# Side-chain edits in a minibinder against the endoribonuclease YbeY

Target, YbeY from Nitrospirota: MKVLIQNRQKPTKLNLQKIKRDSAALLRLLGLKDAELSLLLVDDGRMKELNHKYRGIDRATDVLSFPQIQNKIQDTRFRIQDKKNRASCIVHRASLASLVLGDVVINLQAVKRQAPEHGLSFNEELRWLLVHGVLHLIGYDHERSKYAERKMRSKEKELRGYLGRSKN

Starting binder, 66 residues: MRYVRVRVAGRVYEVPERDVEELERLVGTEEFDRLLSRVARELGIPPEAYMIFETVIRILIKLRRQ

Predicted structure:
């Protein structure tokens, strides 16, 4: 797996090794151990710029996700021969040995403000936004229905639970 | 019949393409979760790998919609 972290902010100090470990653990839990994730850490100003450019909204938000799901490996095709020794079909590739998920952009100033509001530590809030952003990259969508919203919240809770048991 | 090969927790499974098509139609609904579980059981995917299977299916759906 490949977790690319770009820290493009100065106001907030953080443990980059912990974020990298949490990101890697999250991808393993999802079965994405060979995938690539880009994580961009920003402040309010940069997030406002991005949110305006890509959403048309002139305010900072806490997390943005930019899905880029692409397959870096060409399709693998298999021939299935019947008893009459004839080629029968092409099996579409579904083993995604290398996958670019996209970008998750996290506003660390929003993490700082929101963590105490949620009764969470900075790292717990950051982990929540990381999980939320990655679930969006892989196709969870909380806006389509109340069921989809509950499903995404449930998956977030499950994954945060596993990551929150983070060990020594 | 056409199949989609998926890798789940180090093993390769063949999912009937018609099941992938139905899962795509149902994504975001409770019926999606029920069908997903039934397909996983029919394929012999162990319960501890169901989260990975769901992830693979959701990614496959996104790729098909491009």

The binder's third helix lies across a largely nonpolar target patch comprising L30, L32, I69, L99 and I138. Beside it, target Y140, Y147, K151 and K155 meet acidic residues from the binder's second and third helices, while the binder's first strand touches the target around A94.

All structures and binding effects described here are computed, not measured. Each variant is built on the current lead, initially the starting binder, and its edits carry forward only where stated.

## 1. I52H/I59L

In the third helix, I52 rests against target G31, and I59 against target I69, L99 and I138. With I52H/I59L in place, the binder is predicted to roughly match the current lead. H52 hydrogen-bonds to the backbone of target L29, while L59 loses target L99, so a gain may offset a loss.

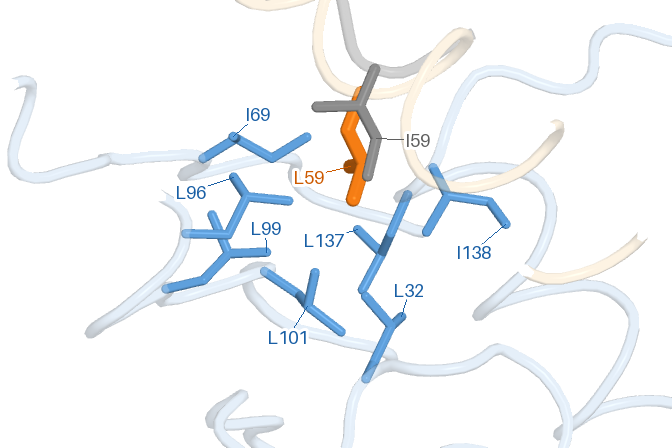
I59L near target I69, L99 and I138, with the old side chain gray, the new one orange and target residues blue. In every panel, a dashed line is a polar contact in that particular model; the text goes by what most predictions agree on, which may be fewer bonds.

## 2. R58K/K62A

Along the same helix, R58 lies against target Y140, and K62 against target I69, I138 and G139. R58K/K62A leaves the modelled association about unchanged. K58 preserves the charge and the tyrosine contact, while A62 reaches only target I69, suggesting that the long side chain at 62 is dispensable here.

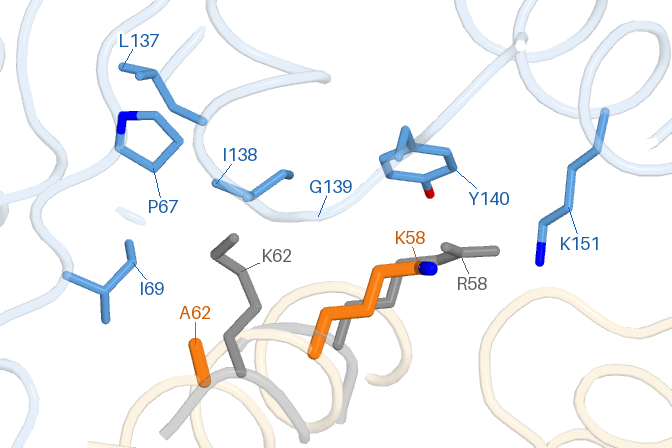
R58K/K62A near target I69, I138 and Y140.

## 3. V4W/T55W/R58F

V4, in the first strand, grazes target H92; T55 sits against target L30 and L32, and R58 against target Y140. Adding V4W/T55W/R58F should make binding far weaker. No reliable pose emerges. Tryptophan may overfill the space at 55, although the edits cannot be judged separately.

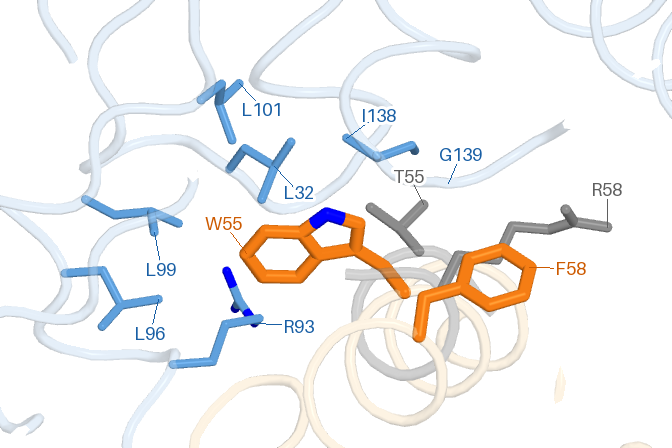
T55W/R58F near target L32, L99 and I138.

## 4. V39L/M51F

V39, in the second helix, makes no lasting target contact, whereas M51, in the third, touches target L30, E158 and L159. The predicted effect of V39L/M51F is strongly unfavorable. F51 trades target E158 for K155, and L39 remains off the interface. A rigid ring may fit less well than flexible methionine, or L39 may disturb the binder's fold.

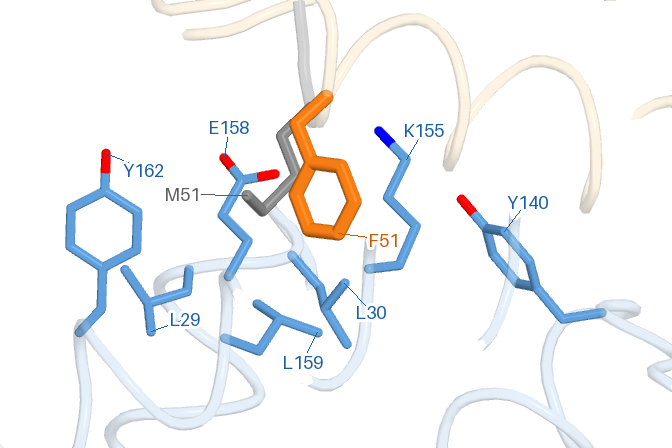
M51F near target L30, K155, E158 and L159.

## 5. E30D/E54G/K62Y

E30 leans on target Y147, E54 bonds to target Y140, K151 and K155, and K62 lies by target I69 and I138. With E30D/E54G/K62Y, the binder is predicted to fall far below the current lead. Its placement becomes uncertain. Glycine is a plausible cause, since it removes the salt bridges and tends to destabilize helices.

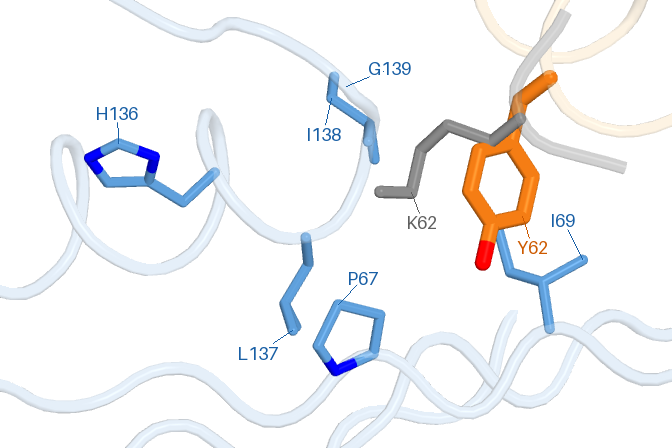
K62Y near target I69, I138 and G139.

## 6. K62L

This edit alone replaces the lysine touching target I69, I138 and G139. Relative to the current lead, K62L greatly weakens the predicted association. The variant has no dependable pose, and the earlier contacts do not explain why leucine fares poorly beside these nonpolar residues.

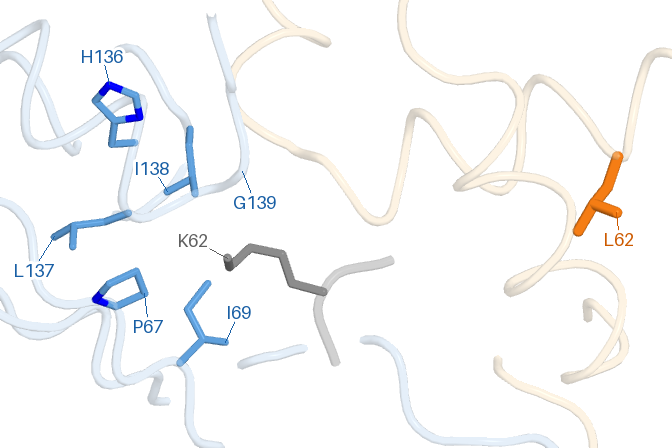
K62L laid onto the earlier design's pose, near target I69, I138 and G139.

## 7. R7N/E30R/I59A

R7, in the first strand, has no persistent target contact; E30 meets target Y147, and I59 meets target I69, L99 and I138. Adding R7N/E30R/I59A should make binding much weaker. No convincing complex forms. Alanine could leave a nonpolar cavity, and R30 could be repelled by nearby target lysines.

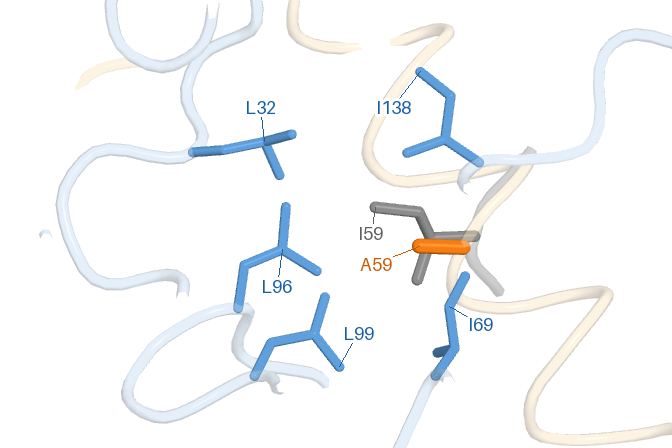
I59A near target I69, L99 and I138.

## 8. T55L/R58Q

T55 adjoins target L30 and L32, and R58 covers target Y140. For T55L/R58Q, the computed verdict is strongly unfavorable. The binding geometry is unresolved. As in variant 3, position 55 grows while 58 loses its charge, and either change could be responsible.

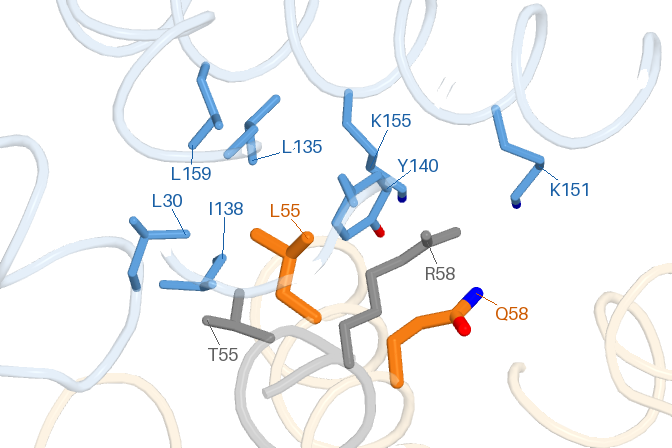
T55L/R58Q near target L30, I138 and Y140.

## 9. R5Q/L63N

R5 touches target V91 and pairs with target A94 through the backbone; L63, late in the third helix, contacts target I69. With R5Q/L63N, the binder is predicted to underperform the current lead. The binder's first residues gain backbone hydrogen bonds to target C89 and H92, but N63 only skims the target and K62 loses its packing. Extra strand pairing apparently cannot compensate for a loosened helix end.

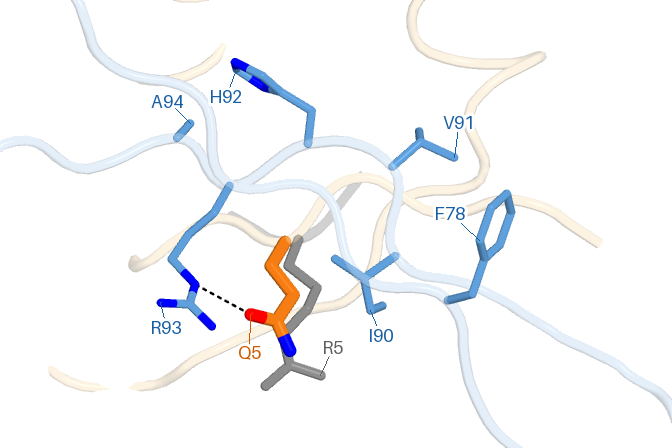
R5Q near target I90, H92, R93 and A94.

## 10. G28A/D33M/M51L

The backbone of loop residue G28 hydrogen-bonds to target S145. D33 hydrogen-bonds to target Y147 and forms a salt bridge with target K151, while M51 touches target L30, E158 and L159. G28A/D33M/M51L sharply weakens the modelled association. No trustworthy pose results, perhaps because methionine cannot replace the polar bonds of D33, though the other edits may contribute.

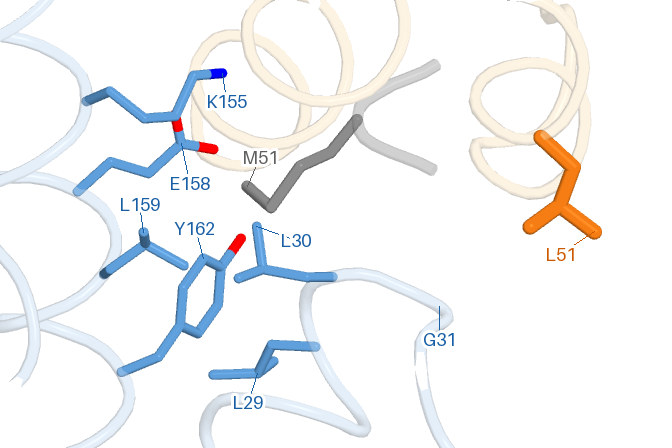
M51L laid onto the earlier design's pose, near target L30, E158 and L159.

## 11. V27F

V27 lies in the loop before the second helix, without sustained target contact. Adding V27F should make binding weaker. The ring merely brushes target G139 and R144, while K62 loses target G139, so the added bulk may displace a contact without providing a firm one.

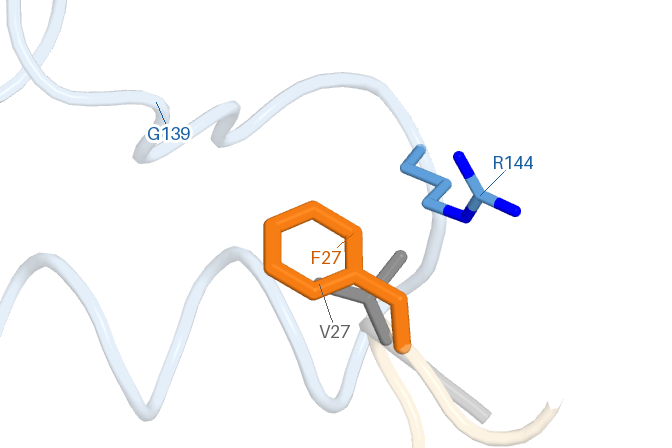
V27F near target G139 and R144.

## 12. M1P/I52Q/L63M

M1 makes no regular target contact, I52 touches target G31, and L63 touches target I69. The prediction for M1P/I52Q/L63M is favorable, and this variant becomes the current lead. P1 lightly touches target S88 and C89, Q52 retains target G31, and M63 reaches target I73 as well as I69. Methionine's longer reach may help, but its contribution is not isolated.

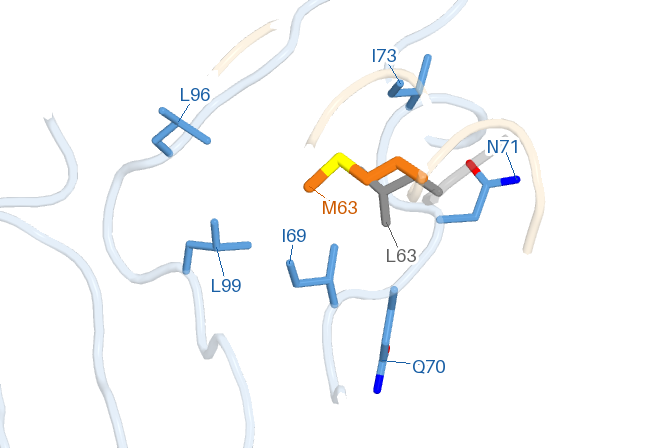
L63M near target I69 and I73.

## 13. V27F/K62L

In the current lead, the V27 backbone hydrogen-bonds to target R144, and K62 lies against target P67, I69 and L137. With V27F/K62L, the binder is predicted to outperform the current lead, and both edits carry forward. F27 settles against target G139, and L62 against target I69 and I138, although binder R2, V4 and G28 lose contacts. Each edit alone was unfavorable in the starting binder, so they may depend on each other or on the edits of variant 12.

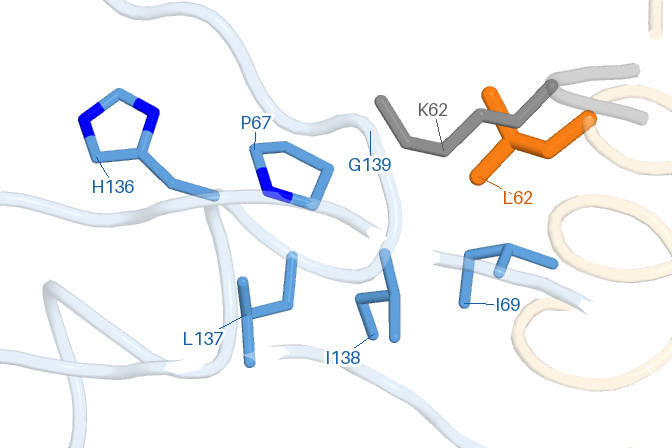
K62L near target P67, I69, L137 and I138.

## 14. Q52E/I59L

Q52 contacts target G31, and I59 contacts target I69, L99 and I138. Relative to the current lead, Q52E/I59L greatly weakens the predicted association. Both positions keep their partners, so the contacts offer no explanation. Because I59L was tolerated in variant 1, the new negative charge is suspect, although leucine may also suit this lead less well.

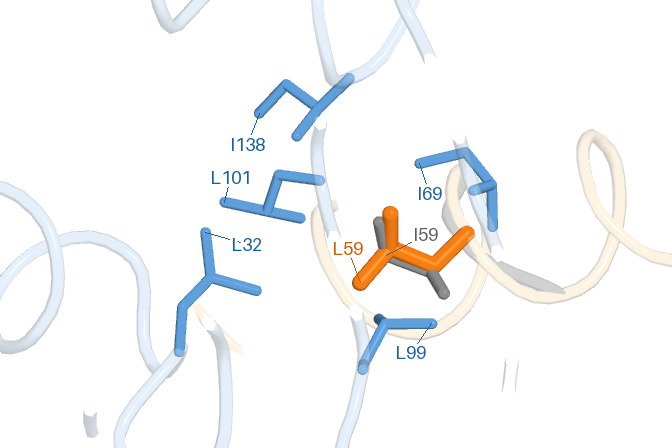
I59L, with the old binder laid onto the new pose, near target I69, L99 and I138.

## 15. T29S

Loop residue T29 makes only glancing contact with target R144 and Y147. Adding T29S should make little difference to predicted binding. S29 still grazes target Y147, suggesting that the lost methyl group contributes little.

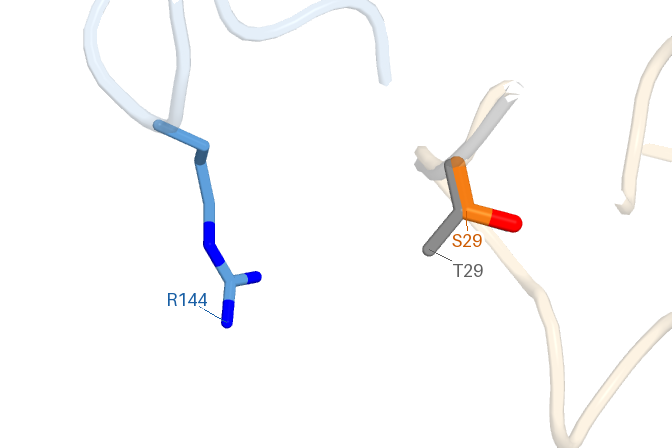
T29S near target R144.

## 16. V56A

V56 sits in the third helix with no consistent target contact. The computed effect of V56A is favorable, and the variant becomes the current lead. A56 also stays clear of the target, but M63 gains packing against target I69. The benefit is probably indirect: alanine favors helices more than valine does and may let this one seat better.

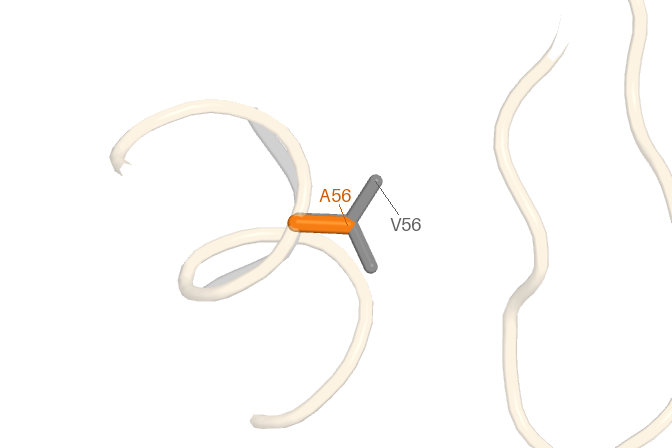
V56A, with no target residue close enough to be drawn.

## 17. D33T/L62H/M63I

D33 bonds to target Y147 and K151, L62 contacts target I69 and I138, and M63 lies along target I69, Q70 and N71. With D33T/L62H/M63I, the binder is predicted to fall well short of the current lead. No credible pose is found. Loss of the salt bridge, a more polar residue at 62 and branching at 63 could each contribute.

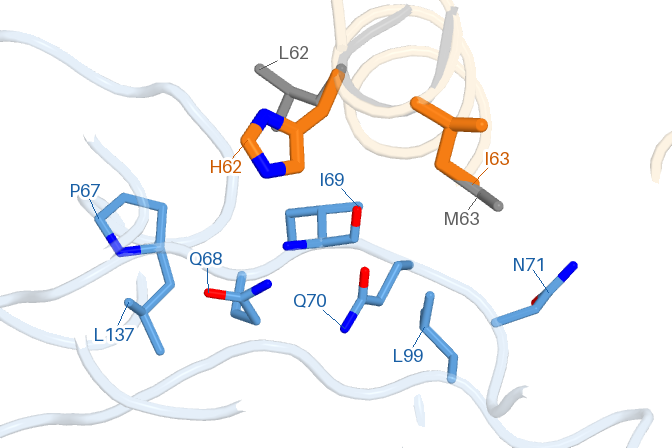
L62H/M63I laid onto the earlier design's pose, near target I69, Q70 and N71.

## What the target asks of a binder

The best design is variant 16, carrying M1P/V27F/I52Q/V56A/K62L/L63M. It is predicted to bind far better than the starting binder, with a confidently modelled interface.

Final binder: PRYVRVRVAGRVYEVPERDVEELERLFGTEEFDRLLSRVARELGIPPEAYMQFETAIRILILMRRQ

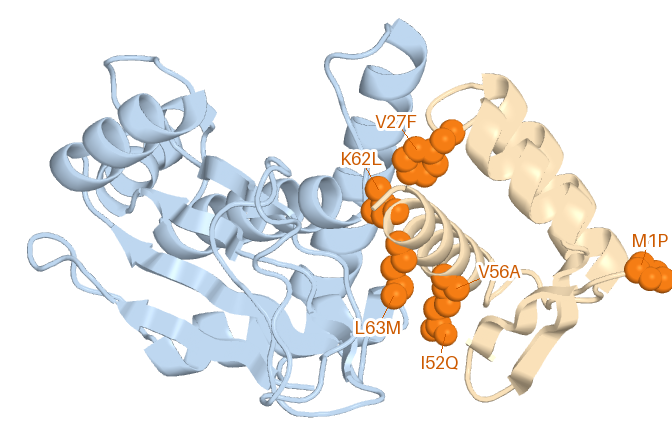
The final complex, with the target pale blue, the binder pale orange and side chains that differ from the start as orange spheres.

The predictions favor an interface carried mainly by the third helix. Flexible M51 and compact T55 meet target L30, while nonpolar I59, L62 and M63 gather around target I69, whose backbone hydrogen-bonds to binder Q66. Neutral glutamine suits position 52, and alanine suits 56, off the interface. L62 and F27 are favored only as tested together, in a binder already carrying M1P/I52Q/L63M.

At the polar edge, the predictions favor acidic D33 and E54, which pair with target K151 and hydrogen-bond to target Y147 and Y140, respectively. E30 lies against target Y147, and a long basic residue at 58 covers target Y140.

They argue against removing those acids, enlarging 55, shrinking 59, replacing M51, or placing an acid at 52 or a small polar residue at 63. These cautions come from combined edits, so each remains an inference about the individual position.